Client: The target is cytochrome c from Pseudomonadota: MAKNDQMTINSRAKLQADRPKIVAQGKDIYLRDCASCHGASLAGQEDWKIRNPEGLLPAPPHDDSGHTWHHPDQMLFDMTKYGVQKFAGADYESTMPAYGDTLSDAEIIAVLSYIKSRWPDNIKKRHDGLNKQYERVSP

The starting minibinder is: MTEEEAKEILKKAFELTEEEYDELMSIPEFKSLSPYYRVMLFFTLIGLEIETPEEFFEMMKENPEILSKDYLPF

A model of the two together, with the target as the first chain:
């Protein structure tokens, strides 16, 4: 069996914001690995839409004031696992790490599920609809 | 994601004609985005309730910053 199959398995990601044990696991991971940049309240950093003098964007919110809920589950998973730079281009400067070597697929799902669990119900419903549309049109 | 896969996703999801797709690809900032990022941008716009081709083009004309790679921070 090839070792690399576990690291490169392309499975359809599905957030589980309604599963309490998964959300609890995700909260622990969020506080450990994400909150130092994105804030314990998911509010992000000041002026997050403006690059600093070093050319880097501050960490955006993960609550409903940011763009996180605008992305289908699979895109959130992909960007977390493989890094934003892979999808935005090699010259894109970002301090957010790719988590594929430090978090398992299940742990990435858990932290994203916690983030989604914090959104208002109407935003969660809109995100669910976005996911259904993405699933209908994606391979 | 290949260029052809992204084109098919966009045309199917947003009911773009070939002419409308060609018009989008005539915008240098949009063309410079990766195929994956083009799809992500359009799903962001759908999340913002911008759902018709006319709305997409008007939004881009009035708000060219949405074509920046920086507009879609994670």
């Amino acid at each position: 069996m090839a070792k690399n199959d576990q690291m490169t398995i392309n499975s359809r990601a599905k957030l589980q914001a309604d599963r309490p044990k998964i959300v609890a696991q995700g909260k622990d991971i969020y506080l450990r690995d994400c909150a130092s940049c994105h804030g314990a309240s998911l509010a992000g950093q000041e002026d997050w839409k403006i690059r600093n003098p070093e050319g880097l964007l501050p960490a955006p919110p993960h609550d409903d004031s940011g763009h996180t809920w605008h992305h289908p589950d699979q895109m959130l998973f992909d960007m977390t696992k493989y890094g934003v730079q892979k999808f935005a281009g090699a010259d894109y400067e970002s301090t957010m790490p790719a988590y594929g070597d430090t978090l398992s697929d299940a742990e990435i799902i858990a932290v994203l599920s916690y983030i989604k669990s914090r959104w208002p119900d109407n935003i969660k419903k809109r995100h669910d609809g976005l996911n259904k549309q993405y699933e209908r049109v994606s391979p | 994601m290949t260029e052809e896969e992204a084109k098919e996703i966009l045309k199917k999801a947003f009911e773009l004609t070939e002419e409308e797709y060609d018009e989008l690809m005539s915008i240098p900032e949009f063309k410079s985005l990766s195929p994956y990022y083009r799809v992500m941008l359009f799903f962001t716009l759908i999340g913002l309730e911008i759902e018709t081709p006319e709305e997409f083009f008007e939004m881009m004309k009035e708000n060219p910053e949405i074509l920046s790679k920086d507009y879609l921070p994670f």

Consultant: Every structure and outcome here comes from computational prediction rather than from an experiment.

Client: Does E49N in the binder improve recognition of the target?

Consultant: No, predicted recognition is unaffected. E49, in a loop, forms a salt bridge with target R126, whereas the shorter, neutral asparagine only grazes it. That charge pair seems dispensable. The starting design remains the current lead.

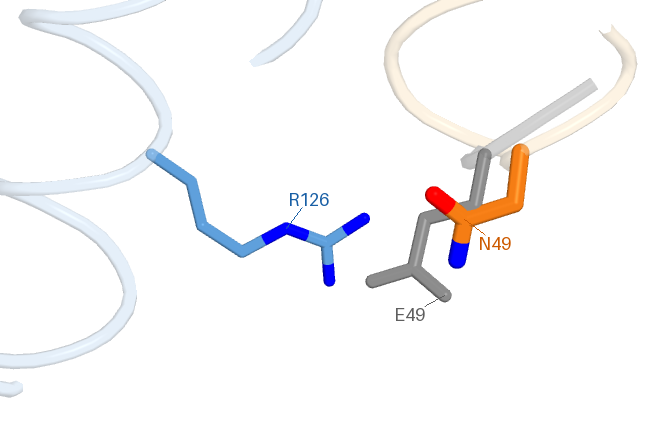
E49N beside target R126, with the old side chain gray, the new one orange and the target's residues blue. Here and below, any dashes link polar atoms that lie close in one sampled model; the discussion ignores those that don't recur across predictions.

Client: Tell me whether F74I affects binding.

Consultant: It doesn't appear to in the prediction. The binder's last residue lies against target H62, L76, M79, T80 and M96. Isoleucine keeps only M79, which suggests that the ring's wider reach adds little.

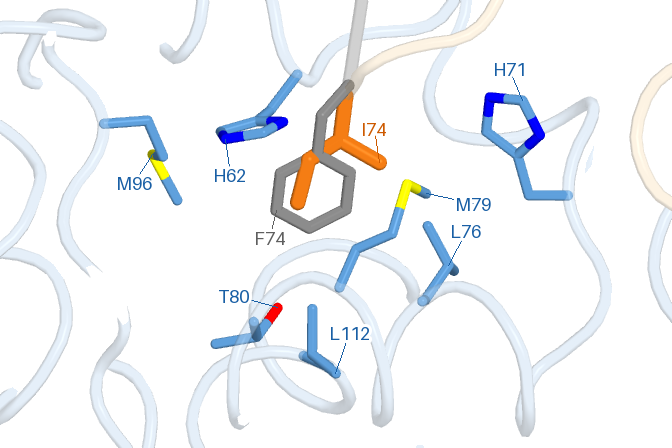
F74I among target H62, L76, M79, T80 and M96.

Client: How would P73N change the interaction?

Consultant: As modelled, it likely wouldn't. The loop proline only skims the target, while asparagine rests on target L57 and P60 and hydrogen-bonds to the backbone of P58. Other hydrogen bonds appear, but binder A13 loses its contacts, perhaps offsetting the gains.

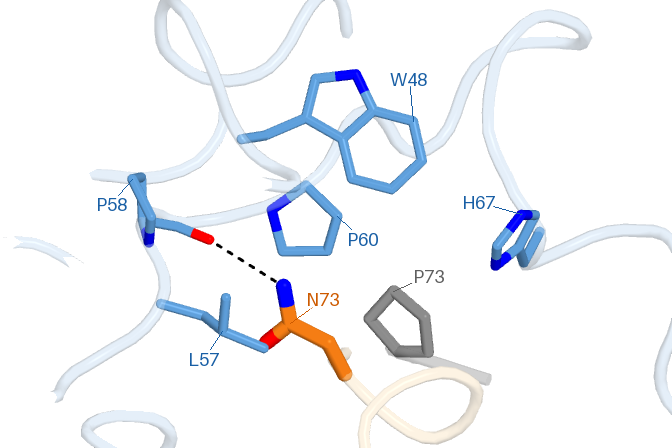
P73N near target L57, P58, P60 and H67.

Client: Categorise F43M: affinity-enhancing, affinity-reducing or affinity-neutral.

Consultant: Affinity-neutral, by prediction. F43, in binder helix 4, nestles among target P72, L130, Q133, Y134 and V137. Methionine keeps all but V137, so a flexible hydrophobic chain seems an adequate substitute.

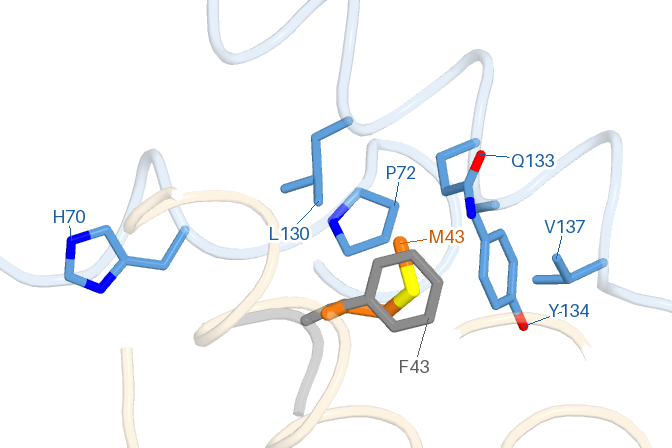
F43M with target P72, L130, Q133, Y134 and V137.

Client: Is E49I likely to harm binding?

Consultant: Yes, it is predicted to be harmful. This design can't be placed reliably on the target, so its contacts are uncertain. Losing the salt bridge to target R126 is not explanation enough, since E49N loses it too. A branched, hydrophobic side chain may suit this loop poorly.

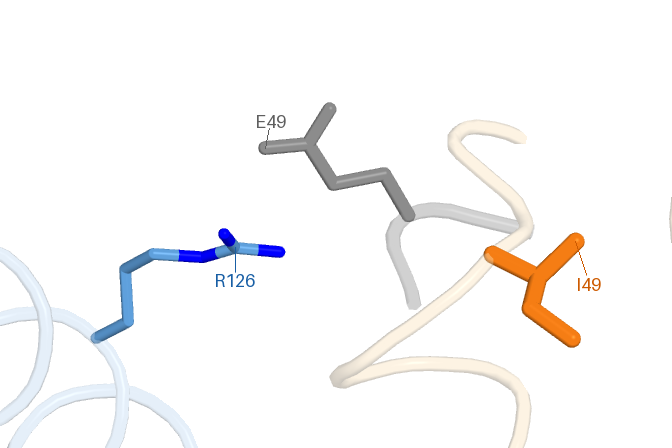
E49I superimposed on the earlier design's pose, beside target R126.

Client: Does L48M improve recognition?

Consultant: No, computed recognition stays about the same. Leucine and methionine both lean on target H70 from the end of binder helix 4, and their similar bulk and hydrophobicity probably make them interchangeable.

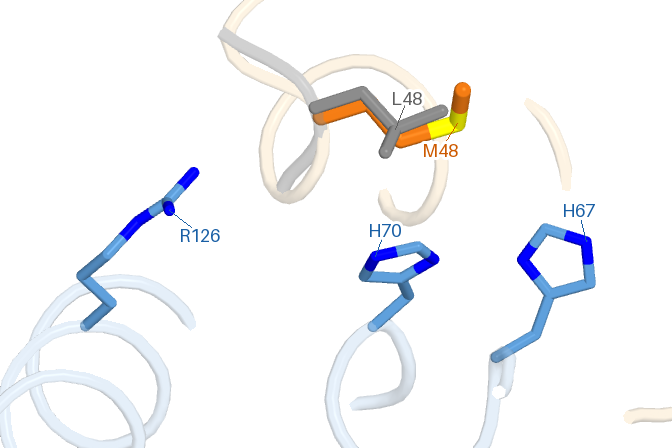
L48M near target H67, H70 and R126.

Client: Tell me whether Y36W affects binding.

Consultant: It isn't predicted to. Y36, in helix 4, touches target M75 and F87 and hydrogen-bonds to D78. Tryptophan gives up that bond but also reaches target M79, possibly an even trade.

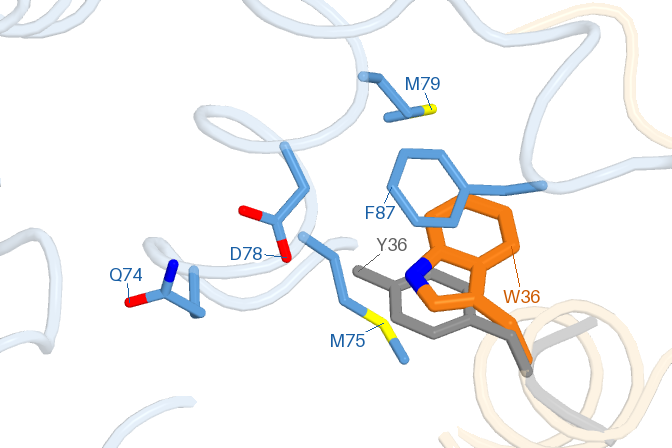
Y36W with target M75, D78, M79 and F87.

Client: How would K69E change the interaction?

Consultant: It is expected to stay much the same. The loop lysine forms a salt bridge with target D91, bonds to the backbone of A88 and touches Y92. Glutamate loses the bridge, but lies against target A88 and Y92 and bonds to the backbone of G89. A positive charge seems unnecessary here.

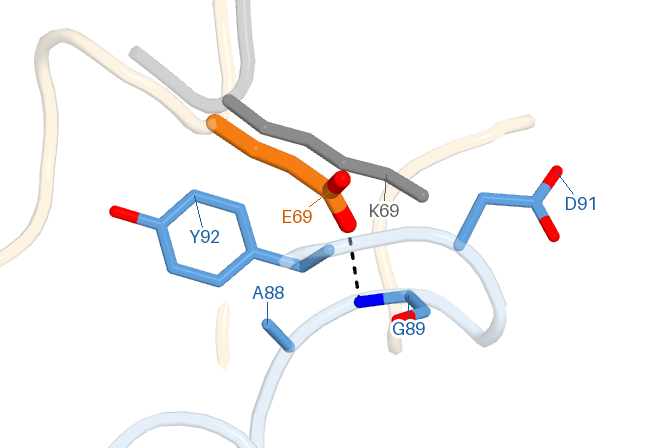
K69E beside target A88, G89, D91 and Y92.

Client: How would you categorise the effect of F74W on affinity?

Consultant: Neutral, as computed. The larger ring leaves the phenylalanine's patch around target M79 and settles on target P60. As with F74I, that patch appears optional.

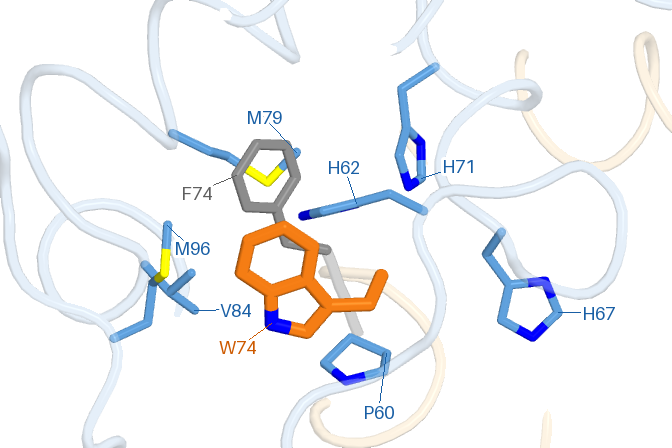
F74W among target P60, H62, M79 and M96.

Client: Is K69W likely to be harmful?

Consultant: No, the prediction is neutral. Tryptophan lies on target A88 and Y92 without the lysine's salt bridge or hydrogen bond, again suggesting a tolerant position. The starting design is still the current lead.

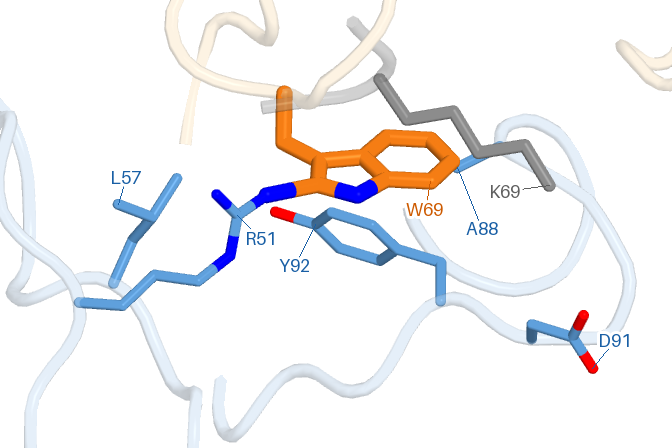
K69W near target A88, D91 and Y92.

Client: Does G47V improve recognition?

Consultant: Yes, predicted recognition improves. G47, in helix 4, offers only a backbone hydrogen bond to target R126. Valine keeps it and adds packing against target W69, H70 and L130. It probably fills space that glycine leaves empty, outweighing contacts lost elsewhere. This design becomes the current lead.

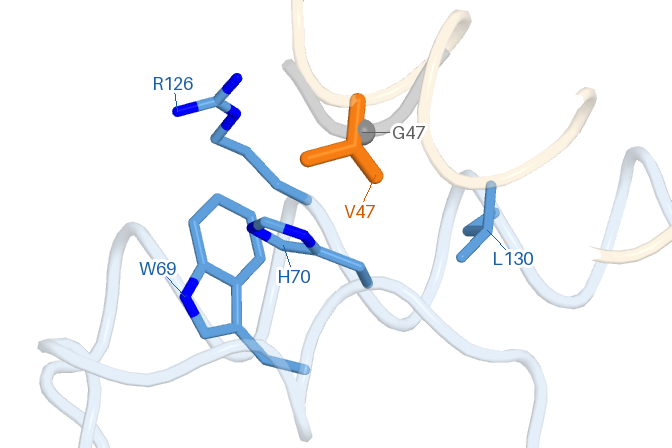
G47V with target W69, H70, R126 and L130.

Client: Tell me whether adding Y36D affects binding.

Consultant: It seems to: modelled binding improves. Aspartate gives up the tyrosine's contacts with target M75 and D78, stays against F87 and forms a salt bridge with K86. Since tryptophan brings no gain here, the charge pair is a plausible cause. G47V+Y36D is now the current lead.

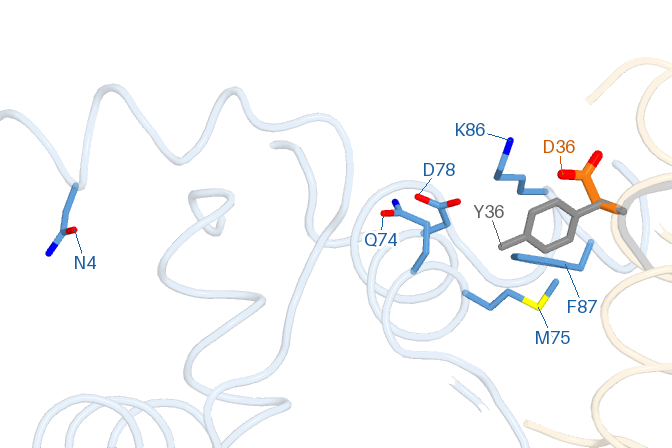
Y36D near target M75, D78, K86 and F87.

Client: How would L48P change the interaction?

Consultant: It is predicted to weaken it greatly. Leucine rests on target H70, while proline makes no lasting contact. G47V improves despite losing that same contact, so the likelier cause is proline distorting the end of helix 4.

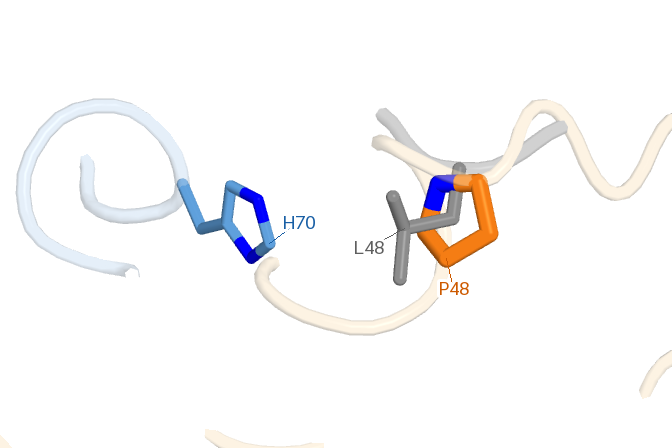
L48P beside target H70.

Client: Categorise M40I by its effect on affinity.

Consultant: Strongly affinity-reducing, in the prediction. From helix 4, both residues touch target H71, M75, M79 and F87, so those contacts don't explain the drop. Binder L48, D70 and Y71 each lose a contact, hinting that the branched isoleucine shifts how the binder sits.

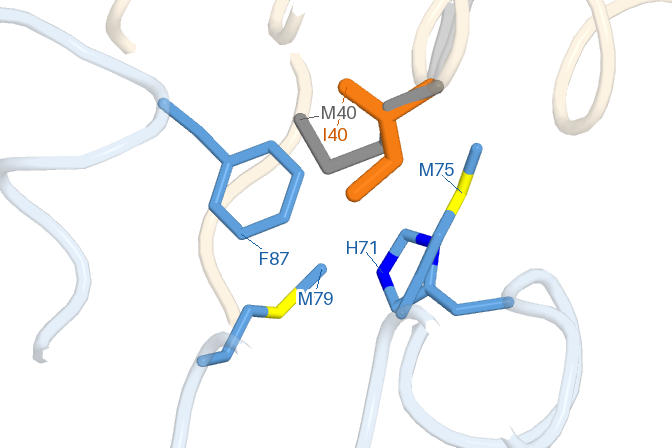
M40I among target H71, M75, M79 and F87.

Client: Is F43W likely to harm binding?

Consultant: Yes, computed binding weakens. Tryptophan keeps all the phenylalanine's partners and adds target M75, while binder K12 loses touch with target V137. The larger ring may crowd a site that accommodates phenylalanine or methionine.

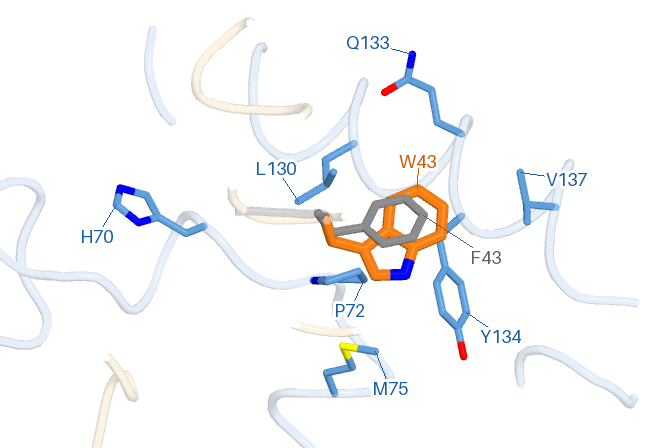
F43W with target P72, M75, L130, Q133, Y134 and V137.

Client: Does F43N improve recognition?

Consultant: No, predicted recognition worsens sharply. Asparagine still meets target P72, L130 and Y134 but no longer reaches Q133 or V137. A small, polar amide is probably a poor match for this largely hydrophobic site.

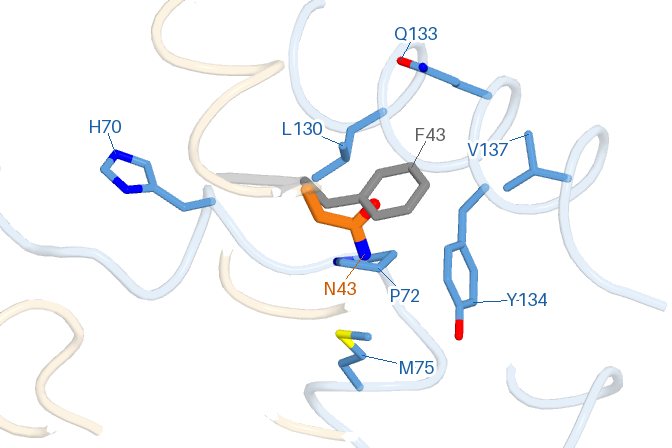
F43N with target P72, L130, Q133, Y134 and V137.

Client: Tell me whether F42A affects binding.

Consultant: It seems to: predicted binding improves. Neither residue at this helix 4 position makes a consistent contact with the target, so contacts offer no explanation. The effect may be indirect, through the binder's own packing. G47V+Y36D+F42A becomes the current lead.

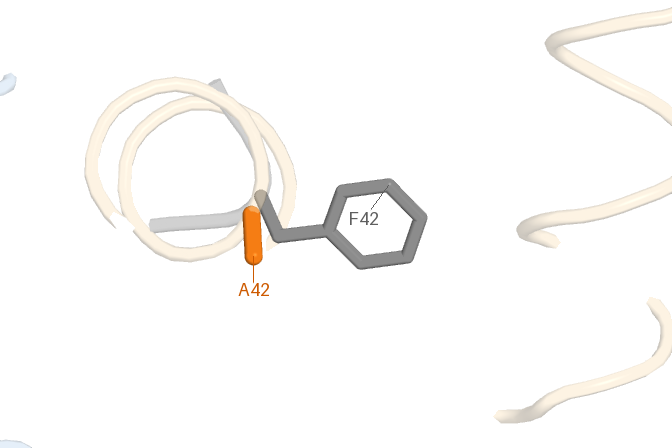
F42A, with no target residue close enough to draw.

Client: How would M60I change the interaction?

Consultant: No real difference is predicted. Neither methionine nor isoleucine engages the target from this position in binder helix 5, and the current lead stands.

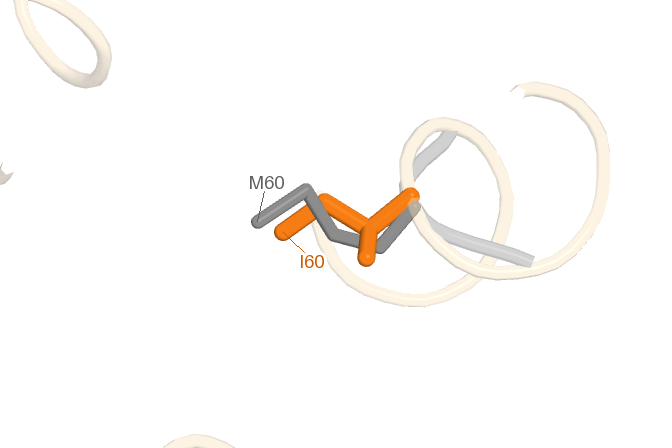
M60I, with no target residue near enough to show.

Client: Which design is best overall?

Consultant: G47V+Y36D+F42A, which has a confidently modelled interface and is predicted to bind far better than the start. Its sequence is: MTEEEAKEILKKAFELTEEEYDELMSIPEFKSLSPDYRVMLAFTLIVLEIETPEEFFEMMKENPEILSKDYLPF

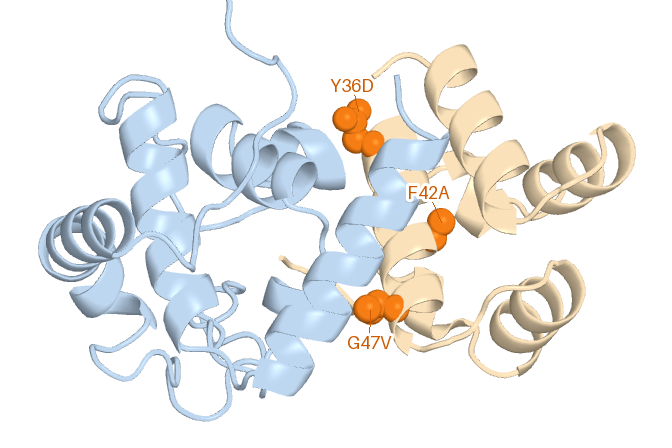
The final complex, with the target pale blue, the binder pale orange and side chains that differ from the start as orange spheres.

Client: What does this target want from a binder?

Consultant: The predictions favor an interface carried by binder helix 4, with closely fitted hydrophobic side chains. They prefer methionine to isoleucine at 40, against target H71, M75, M79 and F87. At 43 they favor phenylalanine, with methionine tolerated, against the patch around target P72, L130 and Y134. Valine suits 47, where it meets target W69, H70 and L130, and leucine or methionine suits 48, beside target H70. They also favor aspartate at 36, paired with target K86, and a small alanine at 42, for reasons that are unclear.

Binder positions 60, 69, 73 and 74 accept the changes tried without predicted gain, and 49 can lose its charge when it stays polar. The predictions argue against isoleucine at 40 or 49, proline at 48, and either an oversized ring or a small polar side chain at 43.